Interviewer: The problem here is to fit helices against a patch of strands and loops where hydrophobic side chains lie among polar and charged ones. The target is an XRCC2-like DNA repair protein from Schistocerca.

Its sequence: MAFQCDAESGVQFLSRCGANLSLKGIDTVIFETGPELNDVIEITGDPSCGKTLLVTKFLVKCVLPKEWGKFHIGGLNVGAILMDTDHHFHLLKLVNLMELHLMKCRTHSEDVEDNKTVLDSATVEKIIKESLRKLIILKCYDSAQYQITLYSLERLLSVNRYVSLLVLDSITAYYWQDVAQGGVRKMDLYVKKMLQTIKKCLMEYKLVLMYTKQTYFQSTKSSTDSHDDKTTPTYRIHLQQCQGQLNNNLFYAQISGQGKTKCILYKIDNSGITWNP

The starting minibinder: MSEFEKRFQELMEKYRKKYKKDASVETFTEMVREFNKLVEKYGKGQEGLVQRMMQQIVALYKEFS

Predicted starting complex, target first:
């Protein structure tokens, strides 16, 4: 006879869903208290500076759970869509980085004896499997497929309400193909039009848009600069290698956003990108 | 010459002297952290200049290492 209602109210549900979609804490070294939903994050850099590795690092943090039983995992427990156009992304690398993260996880500090307990391999596999269900990878092989995929994003988001991050790796993959077919020749305008199209397709959804772009197409500022704040990146991350170091795995990132600019050293190894602020 | 550029040249001179005594990665890291203080104060809207300044910092370290 006793009726226990497990259902949450519409207001409670909306509040919980808002908190569950946050990307705050994805990388406090880069973003401090952000990013906020609807932010646009640009990642530039030459090949081998770690653009796709940085994307992979963010995807790991995004899809991993916050907690698993007594274990603190520290993920954001949100979904992501990756549009993979450059084919530098490797699922095996993502899985390896997830494994490395999970091997470092411990129980909550309130249980001192359990603080030396680690996740066993069966549990690690289960966590990875569940986390990968929150990641949608869309592979594109030419400009036409890219356009078709862009128009499908609204439907994907309507079905997959847990997604709060969209990554384009890269936004310039088909630039030369499009120029050869009579498309826009100026790189800054090409990127601007791509972002306008994406924002138009996604205007009803609150998410972070992240994209990679090669440095050689980077312009510091166009005289016809964006007067439309919707297409201007809220964060710019420029990755660069310290030149001429044969045995030196030394890189730096220049980060600007929210009225601040900073430079952070980093290295690349088997654990991916490690910041040295 | 702007205040930012003046402060940056002072930083470069300071670390040229320090590198003569200790050209370690620790000294380079210290220099970059001090540079970030200047960038936080003066670097708004000057992303190209900051990038060029950082390249000079790397070149100075390479000169002694």
């Amino acid at each position: 006879m006793a009726f226990q209602c497990d259902a949450e109210s519409g207001v409670q549900f909306l509040s919980r869903c808002g908190a569950n979609l946050s990307l705050k804490g994805i990388d406090t070294v880069i973003f401090e208290t952000g990013p906020e939903l609807n932010d646009v994050i640009e990642i530039t850099g030459d090949p081998s500076c770690g653009k796709t590795l940085l994307v992979t690092k963010f995807l790991v943090k995004c899809v991993l759970p916050k907690e698993w039983g007594k274990f603190h995992i520290g993920g954001l427990n949100v979904g992501a869509i990756l549009m993979d156009t450059d084919h530098h992304f490797h699922l095996l690398k993502l899985v390896n980085l997830m494994e490395l993260h999970l091997m470092k996880c411990r129980t909550h500090s309130e249980d001192v004896e359990d603080n030396k307990t680690v996740l066993d391999s069966a549990t690690v596999e289960k966590i990875i499997k569940e986390s990968l269900r929150k990641l949608i990878i869309l592979k594109c092989y030419d400009s036409a497929q890219y356009q078709i995929t862009l128009y499908s994003l609204e439907r994907l988001l309507s079905v997959n309400r847990y997604v709060s991050l969209l990554v384009l790796d890269s936004i310039t993959a088909y630039y030369w193909q499009d120029v050869a077919q009579g498309g826009v020749r100026k790189m800054d305008l090409y990127v601007k039009k791509m972002l306008q199209t994406i924002k138009k397709c996604l205007m009803e959804y609150k998410l972070v848009l992240m994209y990679t772009k090669q440095t050689y197409f980077q312009s510091t500022k166009s005289s016809t600069d964006s007067h439309d704040d919707k297409t201007t990146p809220t964060y710019r991350i420029h990755l660069q290698q310290c030149q001429g170091q044969l045995n030196n795995n030394l890189f730096y990132a220049q980060i600007s956003g929210q009225g601040k600019t900073k430079c952070i050293l980093y290295k690349i190894d088997n654990s991916g990108i490690t910041w040295n602020p | 010459m702007s205040e930012f550029e003046k402060r940056f040249q002072e930083l470069m001179e300071k670390y040229r002297k320090k590198y003569k005594k200790d050209a370690s990665v620790e000294t380079f890291t210290e220099m970059v952290r001090e540079f970030n203080k200047l960038v936080e104060k003066y670097g708004k809207g000057q992303e190209g200049l900051v990038q060029r300044m950082m390249q000079q910092i790397v070149a100075l370290y390479k000169e002694f290492s």

How do they meet?

Designer: Binder helices 2 and 3 lie against the target's C-terminal region. Residues numbered above 200 are the target's, and the rest are the binder's. Every structure and outcome here is computed, not measured.

Interviewer: Does the Q51→E/K62→F variant weaken or strengthen the predicted association?

Designer: Strengthens it. On helix 3, position 51 gives up a hydrogen bond to H238 but keeps its backbone bond to Q254. K62 rested only on Q243, whereas F62 covers C242, Q243 and G244, so a flat ring may suit that loop. E47 also gains a bond to T261, while F28 leaves L250. Credit belongs to the pair, and this variant becomes the parent.

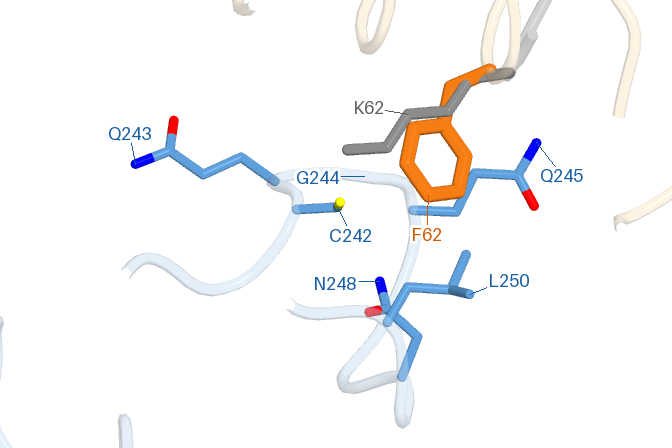
K62→F beside the target's C242, Q243 and G244, with the old side chain gray, the new one orange and target residues blue. In every panel, a dashed line is a polar contact in that particular model; the description keeps to bonds found in a majority of the models.

Interviewer: Consider V32→W/Q55→V. Does it raise, lower or preserve predicted binding?

Designer: Lowers it sharply, with no reliable docking arrangement. V32, on helix 2, sits against L265, where tryptophan may be too bulky. Q55 only grazed Q240 and Y252, but its replacement could contribute too.

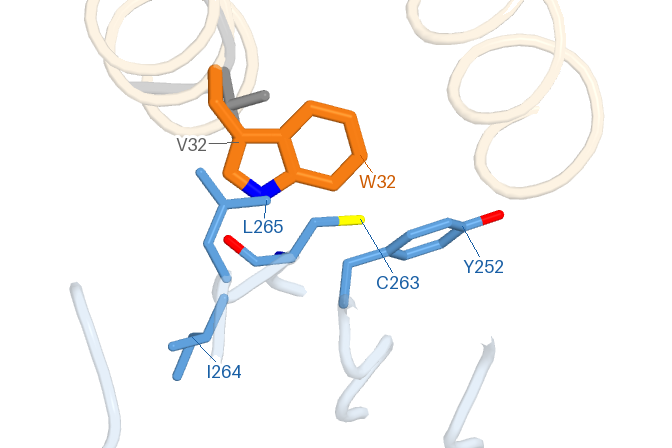
V32→W laid onto the parent's pose, near target residues Y252, C263, I264 and L265.

Interviewer: Your verdict on E51→D/S65→N: a help, a hindrance or neither?

Designer: A predicted hindrance. The shorter D51 bonds to Q240, and the backbone bond to Q254 disappears. The terminal residue, previously free, brushes Q245, and Y61 settles on L250. Those additions apparently don't compensate, though the contacts leave the cause unclear.

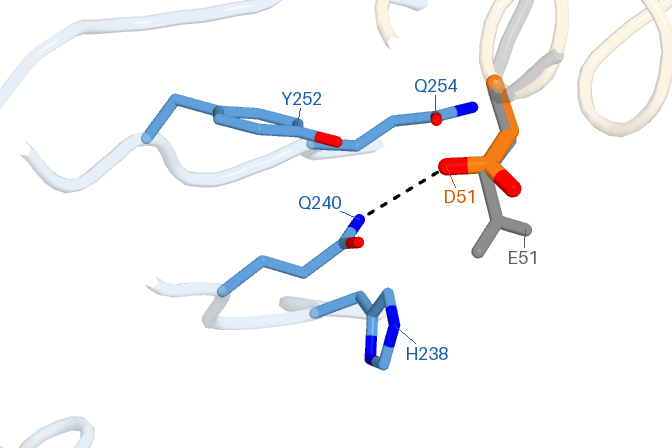
E51→D among the target's H238, Q240, Y252 and Q254.

Interviewer: Does R33→Y/Y61→L weaken or strengthen the modelled association?

Designer: Weakens it greatly. R33 reaches from helix 2 to the target's tail, hydrogen-bonding to N276 and the backbone of P277 and lying against that proline. Tyrosine keeps none of this. Position 61 skims L250 either way, and F28 regains L250, so losing arginine's reach and donors is the likelier cause.

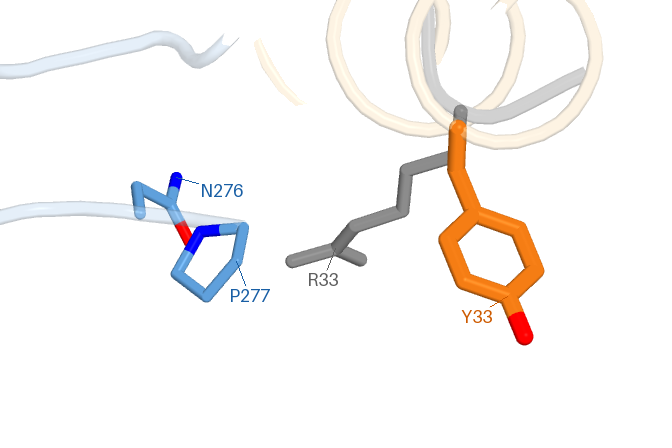
R33→Y beside the target's N276 and P277.

Interviewer: Consider E47→P/E51→K. What happens to predicted binding?

Designer: It's roughly preserved. P47 keeps the backbone bond to Q254 but loses glutamate's contacts with S256 and T261. K51 drops its own backbone bond and only brushes H238 and Q254. Even with the charge reversed, little changes, which suggests neither acid is essential. The parent stays.

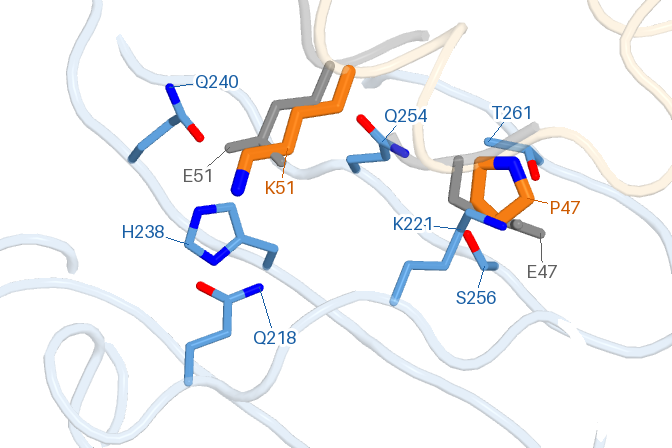
E47→P/E51→K near the target's H238, Q254, S256 and T261.

Interviewer: Is M54→S/S65→N a help or a hindrance?

Designer: A major hindrance in the prediction, which finds no convincing pose. M54 extends from helix 3 onto Y252 and C263, and small, polar serine probably leaves that hydrophobic surface uncovered. S65 had no lasting contact, though its substitution isn't tested alone.

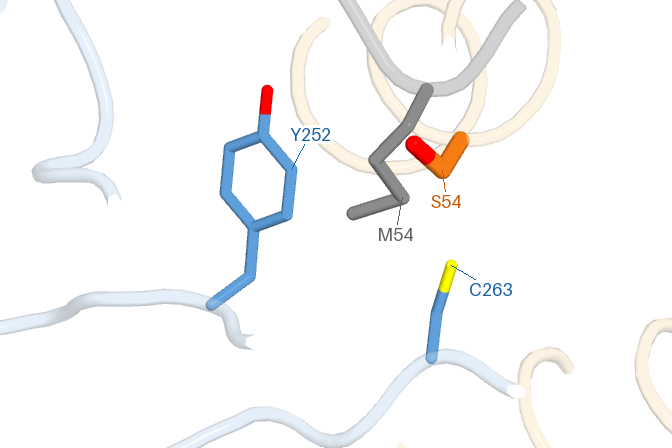
M54→S beside the target's Y252 and C263.

Interviewer: Does N36→W/Q55→V weaken or strengthen the association?

Designer: It's expected to weaken it severely, and the binder's placement becomes uncertain. N36, on helix 2, fits against K262 and C263 and bonds to the C263 backbone. A compact amide suits an exposed strand edge, which tryptophan may crowd. Q55→V is present again, so the blame can't be divided.

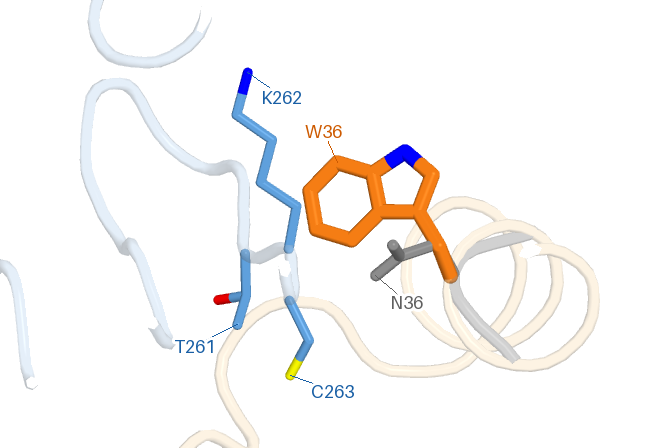
N36→W laid onto the parent's pose, beside the target's T261, K262 and C263.

Interviewer: Consider V39→Q/E47→Q. Does predicted binding rise, fall or hold?

Designer: It falls steeply, leaving no trustworthy pose. V39, on helix 2, leans on T261, while E47 touches Q254, S256 and T261. Since proline was tolerated at 47 in another pairing, I suspect the exchange of compact valine for a longer, polar side chain.

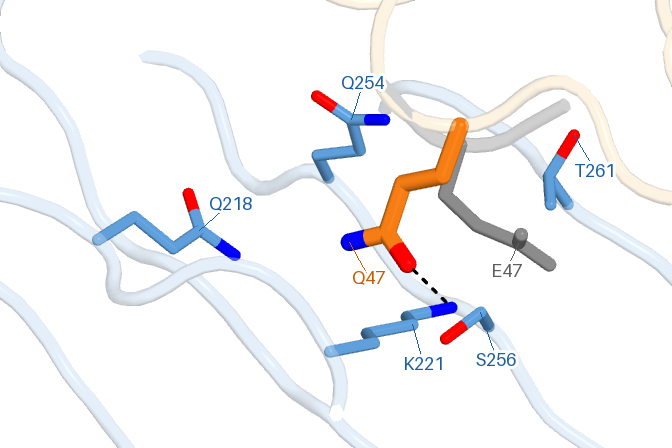
E47→Q near the target's Q254, S256 and T261.

Interviewer: What's your verdict on N36→Y/F62→H?

Designer: A large predicted hindrance, without a dependable pose. Tyrosine puts a ring where asparagine bonded to the C263 backbone, and histidine puts a smaller, more polar ring where phenylalanine covered C242 through G244. Either could be responsible.

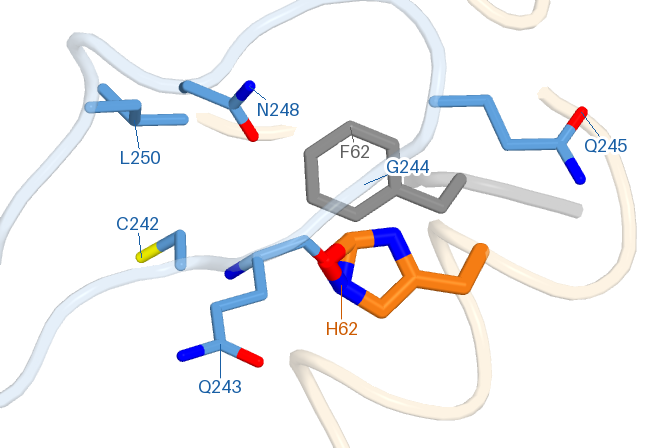
F62→H beside the target loop containing C242, Q243 and G244.

Interviewer: Does R33→L/F62→H strengthen or weaken the computed association?

Designer: Weakens it substantially. Leucine, like tyrosine before it, loses the hold on N276 and P277. H62 stays against Q243 and G244 and bonds to the Q243 backbone, but leaves C242. Neither that new bond nor F28 returning to L250 appears to cover the losses.

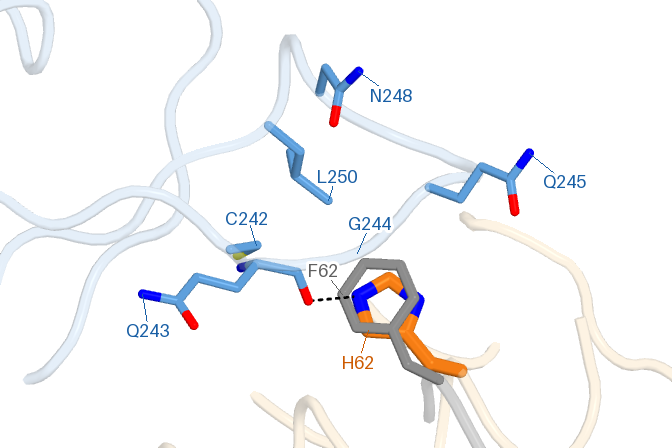
F62→H with the target's C242, Q243, G244 and Q245.

Interviewer: Consider V32→Y/F62→Y. Does it raise, lower or preserve binding?

Designer: Lowers it drastically in the model, and no pose is credible. Position 62 gains just a hydroxyl, whereas 32 trades a small contact with L265 for a large ring. Crowding at 32 would fit the tryptophan result, although the hydroxyl isn't cleared.

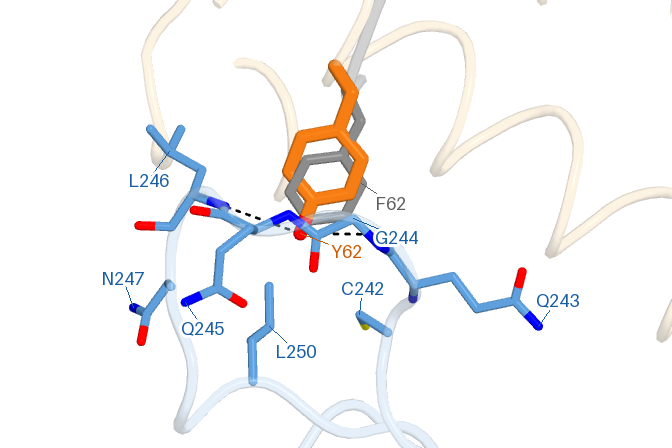
F62→Y near the target's C242, Q243, G244 and Q245.

Interviewer: And V25→E/E40→D: a help, a hindrance or neither?

Designer: A predicted help. Both are on helix 2. V25 hardly reached L250, but E25 forms a salt bridge with K267. Position 40 loses a faint touch on T261. Meanwhile F28 regains L250, and E47 loses its bond to T261. The new charge pair is the plausible explanation, though it isn't isolated. This variant becomes the parent.

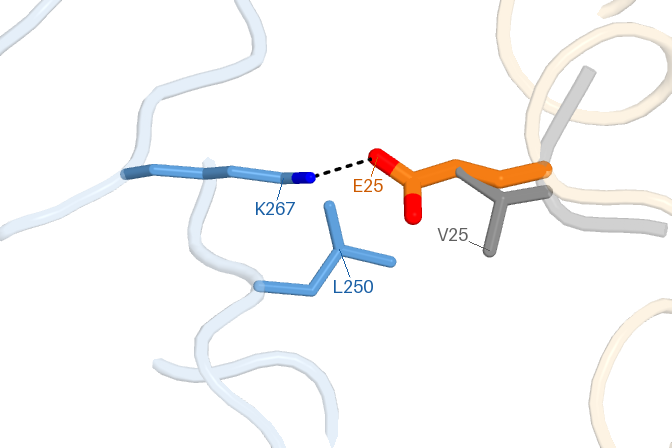
V25→E near the target's L250 and K267.

Interviewer: Does E47→M/E51→D weaken or strengthen the predicted association?

Designer: Weakens it. M47 keeps the backbone bond to Q254 and adds packing against R236, Q254 and S256. D51 swaps its Q254 bond for bonds to Q240 and Y252. However, F28 comes off C242 and V50 off T261. Both variants with D51 fare worse, perhaps because its new bonds shift the binder.

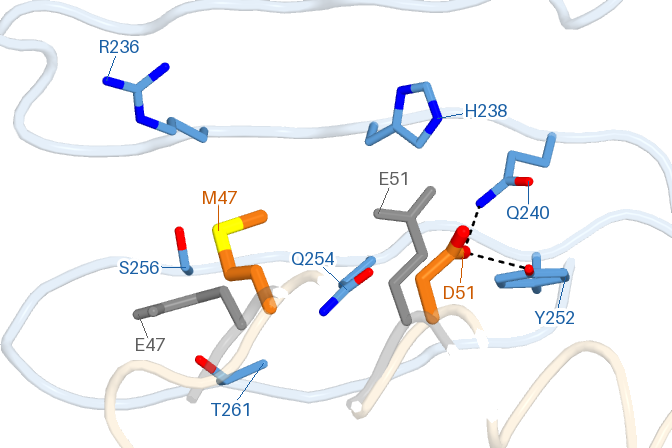
E47→M/E51→D near the target's R236, Q240, Y252, Q254 and S256.

Interviewer: Consider T29→N/F62→K. What happens to expected binding?

Designer: It drops a long way. Position 29, on helix 2, touches L265 before and after. K62 keeps Q243 and G244 but loses C242 and Q245, which phenylalanine covers in this parent. R33 also loses its bonds to N276 and P277. That again suggests the loop prefers phenylalanine, though T29→N may contribute.

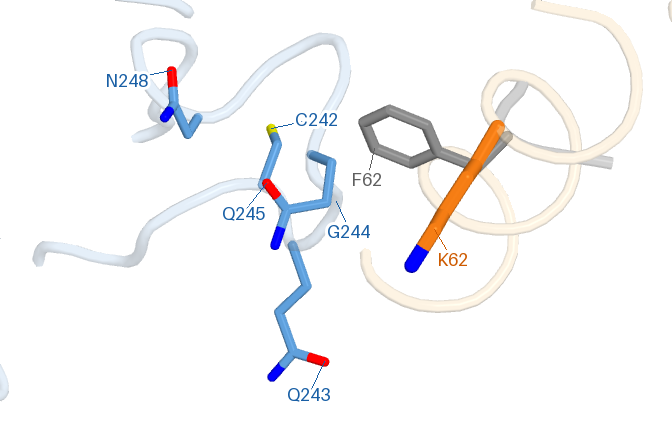
F62→K beside the target's C242, Q243, G244 and Q245.

Interviewer: Which design comes out best overall?

Designer: The one carrying V25→E/E40→D/Q51→E/K62→F. It's predicted to bind far better than the start, with a confidently modelled interface.

Its sequence: MSEFEKRFQELMEKYRKKYKKDASEETFTEMVREFNKLVDKYGKGQEGLVERMMQQIVALYFEFS

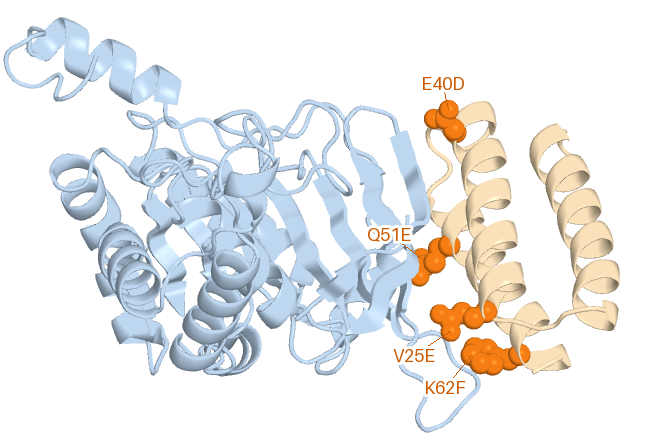
The final complex, with the target pale blue, the binder pale orange and side chains that differ from the start as orange spheres.

Interviewer: So what does this target want from a binder?

Designer: The predictions favor a hydrophobic center: F28 against C242, L250 and L265, a compact valine at 32 on L265, and M54 and V58 over Y252 and the nearby cysteines. Small valines at 39 and 50 meet T261, and phenylalanine at 62 covers the loop from C242 to Q245.

Around that, they favor well-placed polar groups: glutamate at 25 for K267, arginine at 33 for N276 and P277, and asparagine at 36 for the C263 backbone. Positions 47 and 51 seem more forgiving, although aspartate at 51 is disfavored.

They argue against large rings at 32 or 36, replacing R33, serine at 54, glutamine at 39 and more polar residues at 62. Since every substitution comes paired with another, each of these preferences remains an inference.